Mutational review of a nanobody against a DUF1330 domain-containing protein

The target was a DUF1330 domain-containing protein from Pseudomonadota: MSGYFIVRCEYFDEEEYRAYAKLAADAVKTFNGNFLVTGKGAQNQQESGCLPKTVVVKFNSYQDALSCYQSDLYKKALNFIEKSSDRDFVIVEGLD

The starting binder was a nanobody (VHH) of 117 residues: QVQLQESGGGLVQPGGSLRLSCAASGSVFRSSAVGWYRQAPGKQREPVAISRIVSGPYYAEPVKGRFTISRDNAQNKVYLQMNSLKPEDTAVYYCWLRVRPTGEDSWGQGTQVTVSS

This is the structural model for those sequences.
Amino acid sequence: MSGYFIVRCEYFDEEEYRAYAKLAADAVKTFNGNFLVTGKGAQNQQESGCLPKTVVVKFNSYQDALSCYQSDLYKKALNFIEKSSDRDFVIVEGLD
Amino acid sequence: QVQLQESGGGLVQPGGSLRLSCAASGSVFRSSAVGWYRQAPGKQREPVAISRIVSGPYYAEPVKGRFTISRDNAQNKVYLQMNSLKPEDTAVYYCWLRVRPTGEDSWGQGTQVTVSS
Repeated sequence: MSGYFIVRCEYFDEEEYRAYAKLAADAVKTFNGNFLVTGKGAQNQQESGCLPKTVVVKFNSYQDALSCYQSDLYKKALNFIEKSSDRDFVIVEGLD
Repeated sequence: QVQLQESGGGLVQPGGSLRLSCAASGSVFRSSAVGWYRQAPGKQREPVAISRIVSGPYYAEPVKGRFTISRDNAQNKVYLQMNSLKPEDTAVYYCWLRVRPTGEDSWGQGTQVTVSS
């Protein structure tokens, strides 16, 4: 069963975000993840909620998604945005 | 446009307490990240406490357990309760709000906090 990062987020510091994004992308690549939504496209809020950015990453398995997030590289990435982000980050199992 | 006005700064002895208040104008306060930064002499402005929309509040390590941020969405106010104050907490404290939908930052003019015996 596939696994997904589904992230609603906001970043308050551009430099810290860039450092995070570089290492986070490397971790995603290491675990064979595919970005399906990067937050650069249109977003149209229909109901409640106010986070301005959405990221979706697909992994070949739910366990790969969990392992990516728990990896030392991803933990290192997270340190860059500890003081400068607000994130609703969920890892879910897909149907395929 | 969002305007921010701080109050509650002053001179206090070590171990004392102060409560900072920030009043925000505008209708987007409830959906915005809002908080407090500080700038000590010779240092860069740094975050102290941030009331986030989804995540729990952020606190800088030196203030954890001593400072508490809270917000009142009905009155468009954010507060910083500062307990067990130390000389190293001496700084100008700035109210900060991330303006929606533009993503620009809004800043108050700052309020001085001085912790000295």

The site on the target comprised the strand residues Glu10, Tyr11 and Ser85 to Arg87, together with the loop residues Phe12, Cys50 to Pro52, Glu82 and Lys83. In the starting model, the binder's CDR2 lay along the stretch around target Asp86, CDR3 faced Glu10 and Phe12, and CDR1 touched Phe12 and Cys50. Residues are numbered sequentially along each chain, without an antibody numbering scheme.

All structures were computer models, and every effect on binding was predicted from them rather than measured. Each mutant was compared with the parent sequence, meaning the best design up to that point.

Mutant 1. Arg52Ser shortened a CDR2 arginine that hydrogen-bonded to the backbone of target Ser85 and rested against Asp86. Predicted binding was greatly reduced. The mutant could not be placed reliably on the target, but serine was probably too short to stand in for either contact.

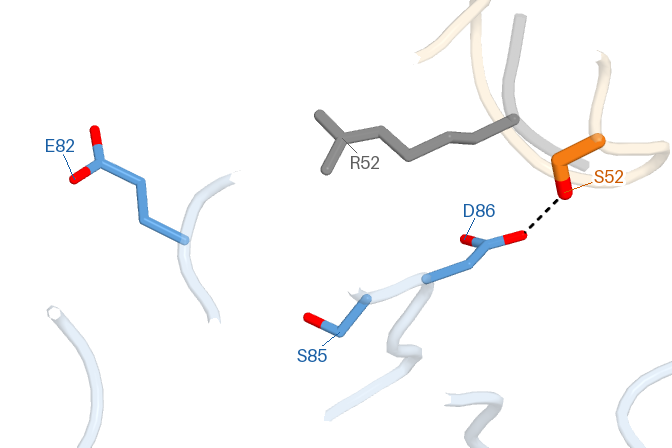
Arg52Ser is shown with target Glu82, Ser85 and Asp86, with the old side chain in gray, the new one in orange and target residues in blue. Throughout, dashed lines are the polar contacts of just the one model drawn; the text goes by what most predictions agree on, which may be fewer bonds.

Mutant 2. Arg52Tyr put an aromatic ring in place of the same arginine, next to target Ser85 and Asp86. The mutation was predicted to be deleterious, though less so than serine. The binding geometry was again uncertain. Tyrosine may have replaced some of the bulk without supplying the flexible, positive side chain that suits an acidic neighborhood.

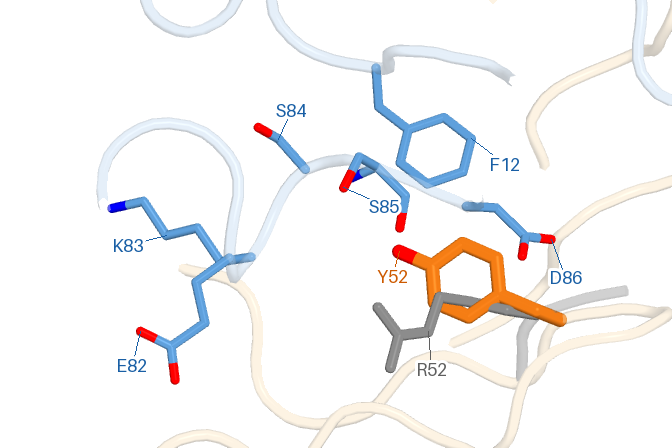
Arg52Tyr, overlaid on the parent's pose, is shown with target Phe12 and Glu82 to Asp86.

Mutant 3. Arg100Val altered a CDR3 residue that formed a salt bridge with target Glu10, lay against Cys50 and hydrogen-bonded to the Cys50 backbone. A large reduction in predicted binding followed. No dependable model of the complex emerged; the short, branched valine presumably gave up these interactions and offered little in return.

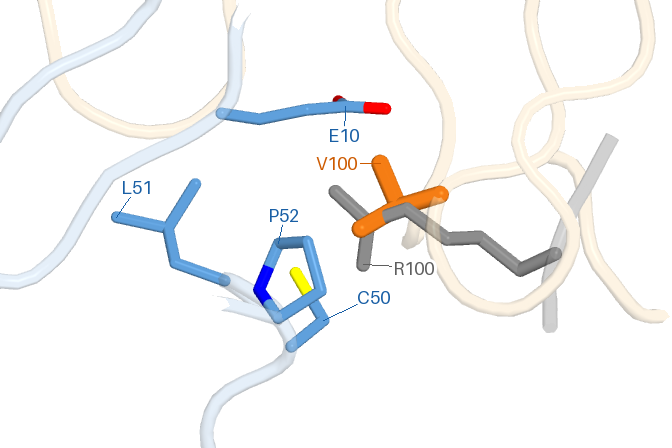
Arg100Val is shown beside target Glu10, Cys50, Leu51 and Pro52.

Mutant 4. Arg100Leu exchanged that arginine, with its links to target Glu10 and Cys50, for a longer aliphatic residue than valine. Predicted binding was reduced, although less severely. Leucine's extra reach may have recovered some packing, but the modelled complex was too uncertain to show it.

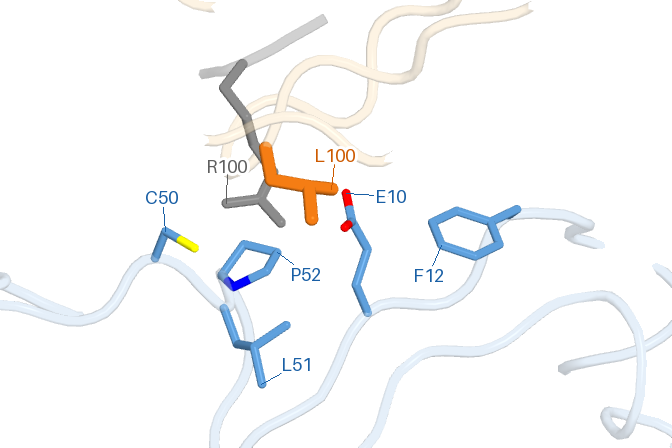
Arg100Leu, overlaid on the parent's pose, is shown with target Glu10, Phe12 and Cys50 to Pro52.

Mutant 5. Val54Leu enlarged a CDR2 residue that touched target Leu51 and Asp88 while its backbone hydrogen-bonded to Asp86. This was predicted to be strongly deleterious, and the binder's position was left unresolved. One plausible reason was that a longer side chain crowded a spot where the binder's backbone had to approach the target closely.

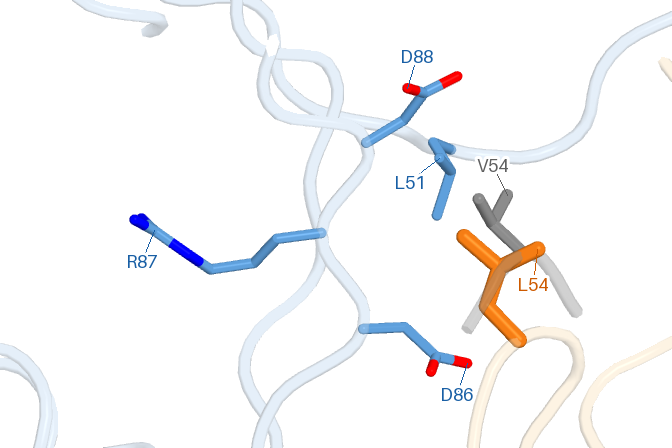
Val54Leu is shown among target Leu51, Asp86, Arg87 and Asp88.

Mutant 6. Arg100Tyr substituted a phenol ring for the arginine that paired with target Glu10 and contacted Cys50. Predicted binding was greatly improved, and this mutant became the parent sequence. Tyr100 nestled among target Glu10, Phe12, Cys50, Leu51 and Asp86, and made a hydrogen bond to Asp86. A broad ring with a polar tip apparently suited this hydrophobic patch and its acidic rim well enough to outweigh the lost salt bridge, which neither valine nor leucine had done.

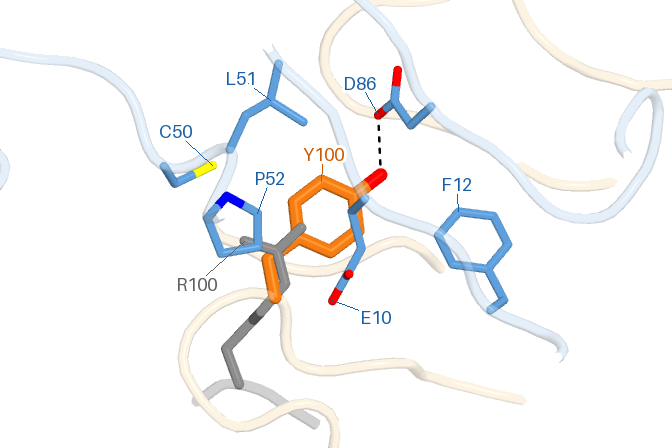
Arg100Tyr, with the earlier binder overlaid on the mutant's pose, is shown with target Glu10, Phe12, Cys50 to Pro52 and Asp86.

Mutant 7. Ile53Pro changed a CDR2 residue that leaned on target Cys50 and made a backbone hydrogen bond to Asp86. The mutation was predicted to be beneficial and was carried forward alongside Tyr100. Proline kept the Cys50 contact but not the hydrogen bond, consistent with its lack of a backbone NH. Binder Val54 gained packing against Asp86, while binder Arg52 lost a hydrogen bond to the target Glu82 backbone. These exchanges did not clearly explain the gain; proline may have stiffened the loop in a favorable shape.

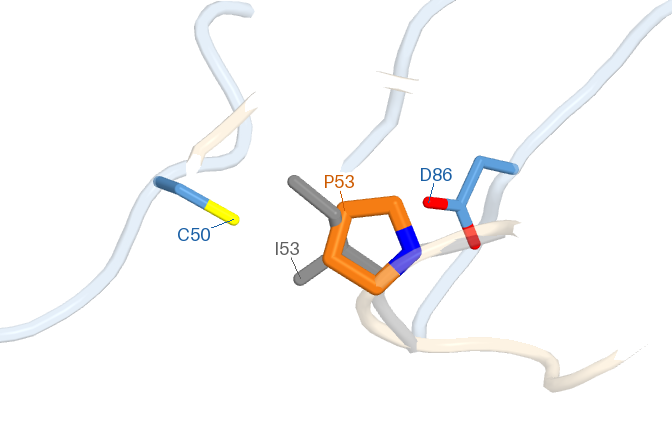
Ile53Pro is shown next to target Cys50 and Asp86.

Mutant 8. Tyr100Met replaced the ring that, in the current parent, contacted target Glu10, Phe12, Cys50, Leu51 and Pro52 and both touched and hydrogen-bonded to Asp86. Predicted binding was sharply reduced. Methionine reached only Glu10 and Pro52, and binder Pro53 came away from Cys50. A slim, flexible chain seemed unable to fill the space or replace the hydroxyl.

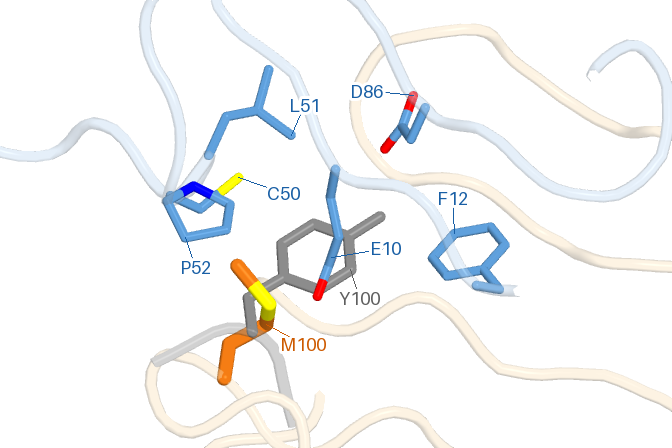
Tyr100Met is shown with target Glu10, Phe12, Cys50 to Pro52 and Asp86.

Mutant 9. Ala33Trp introduced a bulky side chain in CDR1, where alanine sat against target Phe12. The predicted effect was strongly deleterious. Tryptophan contacted target Glu10, Phe12 and Asp86 and hydrogen-bonded to Asp86, but binder Tyr100 lost its own bond to Asp86 and its packing against Glu10 and Phe12. The two aromatic residues appeared to compete for one space, so the new contacts came at the expense of more useful ones.

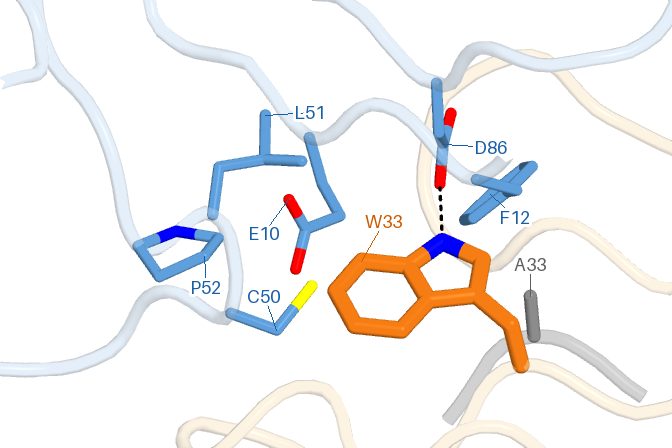
Ala33Trp is shown with target Glu10, Phe12, Cys50 to Pro52 and Asp86.

Mutant 10. Ala33Phe placed a smaller aromatic group than tryptophan at the same alanine beside target Phe12. Here too predicted binding was greatly reduced. There was no trustworthy arrangement to inspect, but the two results together suggested that position 33 had no room for a ring.

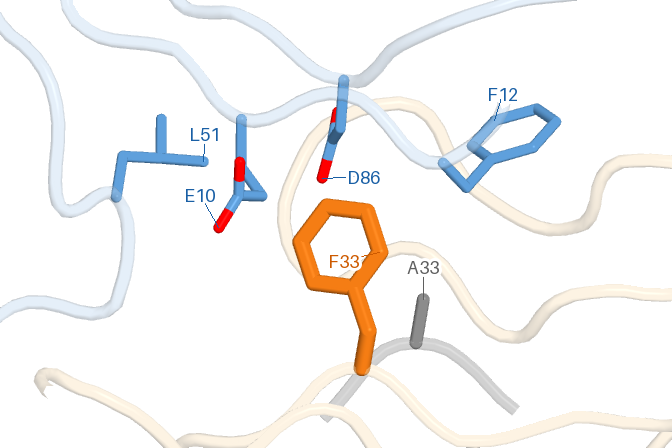
Ala33Phe is shown near target Glu10, Phe12, Leu51 and Asp86.

Mutant 11. Val54Thr swapped a methyl group for a hydroxyl on the valine that now packed against target Leu51 and Asp86 and bonded to Asp86 through its backbone. The mutation was predicted to be highly deleterious. Threonine lost those contacts and only grazed target Cys50. Since the two side chains are nearly the same shape, the likely cause was added polarity beside the hydrophobic Leu51.

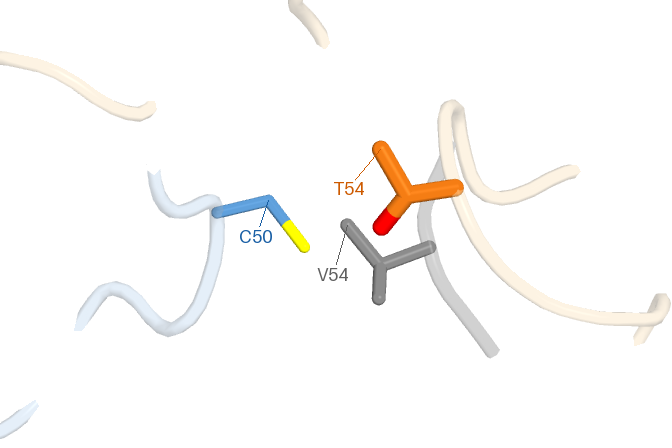
Val54Thr, with the earlier binder overlaid on the mutant's pose, is shown with target Cys50.

Mutant 12. Val54Asn brought an amide to the same valine position, against target Leu51 and Asp86. Predicted binding was much reduced, and modelling did not settle on a reliable complex. Taken with leucine and threonine, this implied that the position needed a side chain that was both compact and nonpolar.

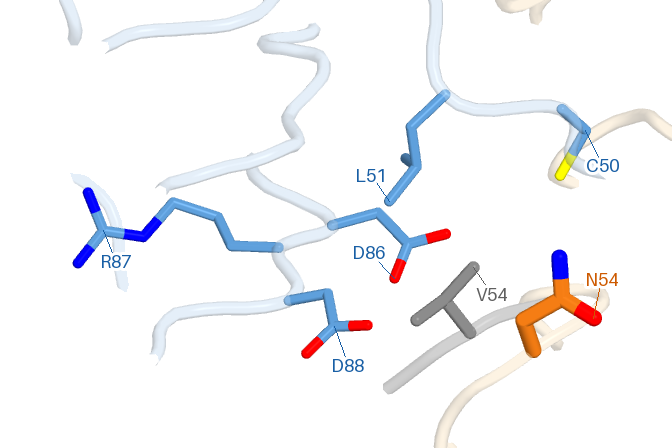
Val54Asn, overlaid on the parent's pose, is shown with target Cys50, Leu51 and Asp86 to Asp88.

Mutant 13. Tyr100Leu removed the ring that spanned target Glu10, Phe12 and the Cys50 loop and hydrogen-bonded to Asp86. The result was reduced predicted binding. Leucine retained contact with target Glu10, Cys50 and Pro52 but not with Phe12, Leu51 or Asp86. In addition, binder Arg52 parted from Phe12 and binder Pro53 from Cys50, suggesting that tyrosine also helped to seat CDR2.

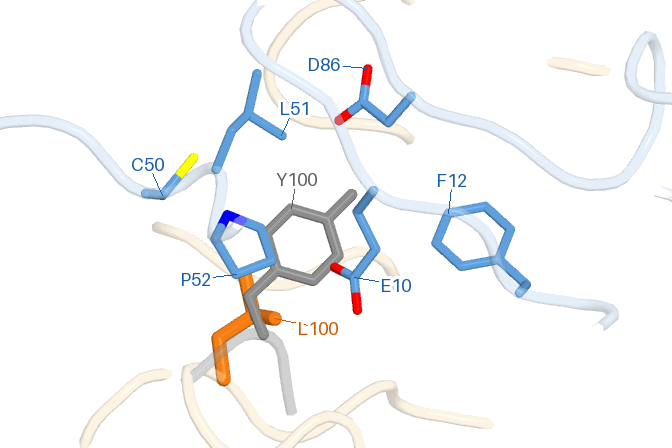
Tyr100Leu is shown with target Glu10, Phe12, Cys50 to Pro52 and Asp86.

Mutant 14. Arg98Tyr altered a CDR3 arginine that formed a salt bridge with target Glu10, hydrogen-bonded to the backbones of Tyr11 and Phe12, and lay against Phe12. Predicted binding was essentially unchanged, and the parent sequence kept its arginine. Tyrosine hydrogen-bonded to Glu10 and the Tyr11 backbone and packed against Glu10 and Phe12, while binder Arg52 regained its bond to the target Glu82 backbone. The charge thus seemed dispensable when another large residue reached the same partners.

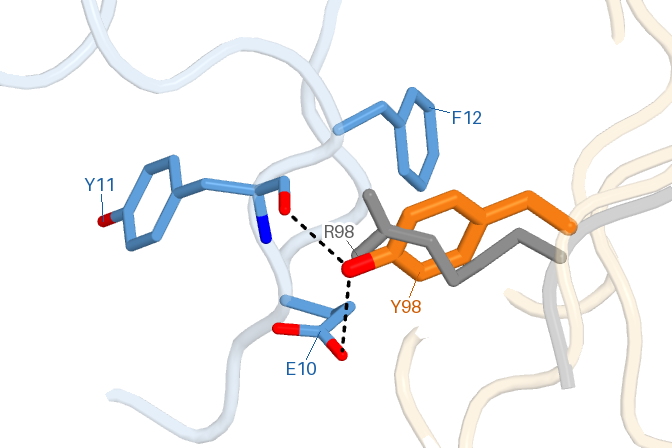
Arg98Tyr is shown facing target Glu10, Tyr11 and Phe12.

Mutant 15. Arg98Ser put a small polar residue where arginine engaged target Glu10, Tyr11 and Phe12. It was predicted to be strongly deleterious. Serine made a hydrogen bond to Glu10 and nothing more. The contrast with tyrosine suggested that packing against Phe12 and reaching the target backbone accounted for much of this position's value.

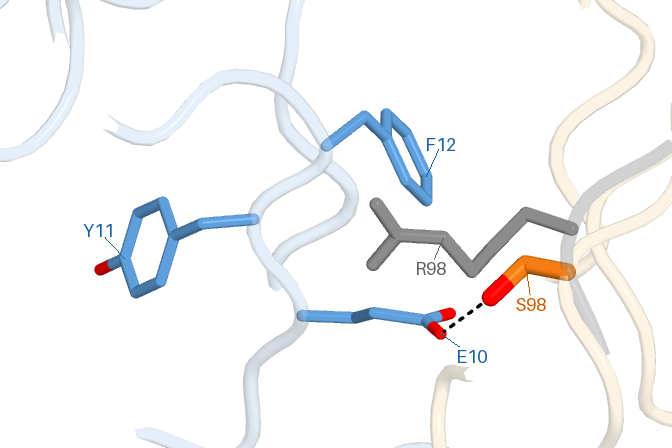
Arg98Ser is shown facing target Glu10, Tyr11 and Phe12.

Mutant 16. Tyr58Phe took the hydroxyl off a CDR2 ring that rested on target Glu82 and Lys83. The mutation was predicted to be neutral and was not retained. Phenylalanine touched the same residues, so the hydroxyl probably contributed little.

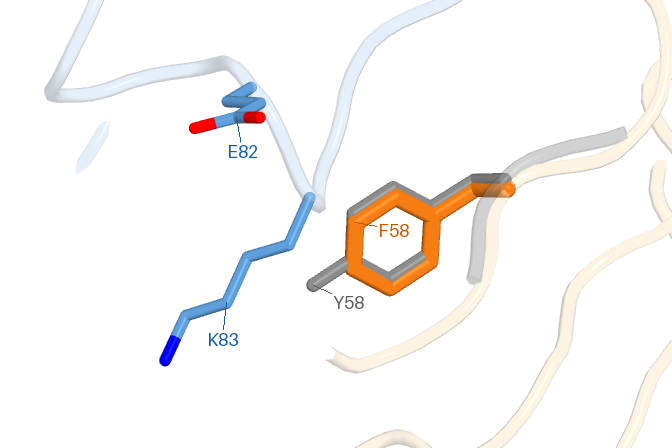
Tyr58Phe is shown beside target Glu82 and Lys83.

Mutant 17. Tyr58Val replaced the whole ring against target Glu82 and Lys83 with a small branched side chain. Predicted binding was improved, and the mutation joined the parent sequence. Valine touched only Lys83, but that lysine gained a hydrogen bond to the backbone of binder Tyr59 and a salt bridge with binder Glu61. Binder Ile50 also met target Phe12, although binder Arg98 lost its bond to the Phe12 backbone. Removing bulk may have let neighboring binder residues settle closer to the target.

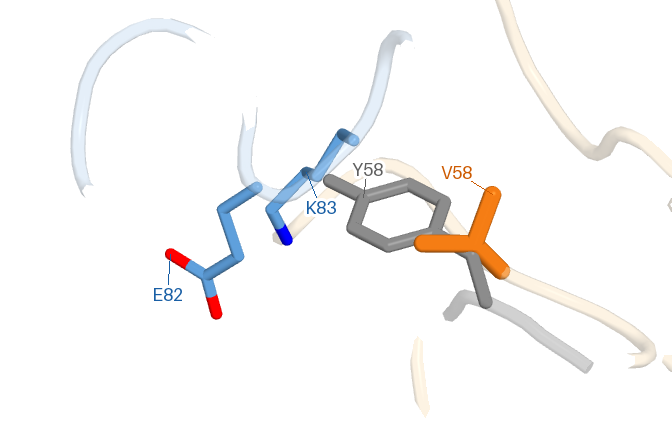
Tyr58Val is shown beside target Glu82 and Lys83.

The best design overall combined Ile53Pro, Tyr58Val and Arg100Tyr. Its predicted binding was greatly improved over the start, and its interface was modelled with confidence.

Its sequence was: QVQLQESGGGLVQPGGSLRLSCAASGSVFRSSAVGWYRQAPGKQREPVAISRPVSGPVYAEPVKGRFTISRDNAQNKVYLQMNSLKPEDTAVYYCWLRVYPTGEDSWGQGTQVTVSS

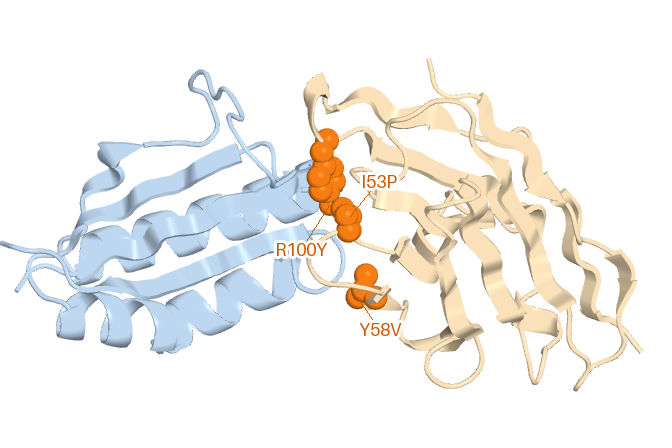
The whole final complex is shown with the target in pale blue, the binder in pale orange and the side chains that differ from the start as orange spheres.

The predictions favored a binder that covered the target's hydrophobic Phe12 and Cys50 to Pro52 while giving polar partners to Glu10 and Asp86. In CDR3, this meant tyrosine at position 100, whose ring spanned the patch and whose hydroxyl could reach Asp86. Position 98 called for a large hydrogen-bonding residue, arginine or tyrosine. In CDR2, the preferred residues were arginine at 52, proline at 53, and valine at both 54 and 58. Binder Ser55 bonded to target Asp86 and binder Trp96 lay against Phe12, but neither was varied. Binder Lys64, which ended up near the like charge of target Lys83, was also untested.

The predictions disfavored rings at binder position 33, serine or tyrosine at 52, larger or polar residues at 54, serine at 98 and aliphatic side chains at 100. More contact by a single residue was an unreliable guide: tryptophan at 33 touched more of the target and reduced predicted binding, whereas valine at 58 touched less and improved it. At these flanking positions, the models favored small side chains that left room for neighboring residues to engage the target.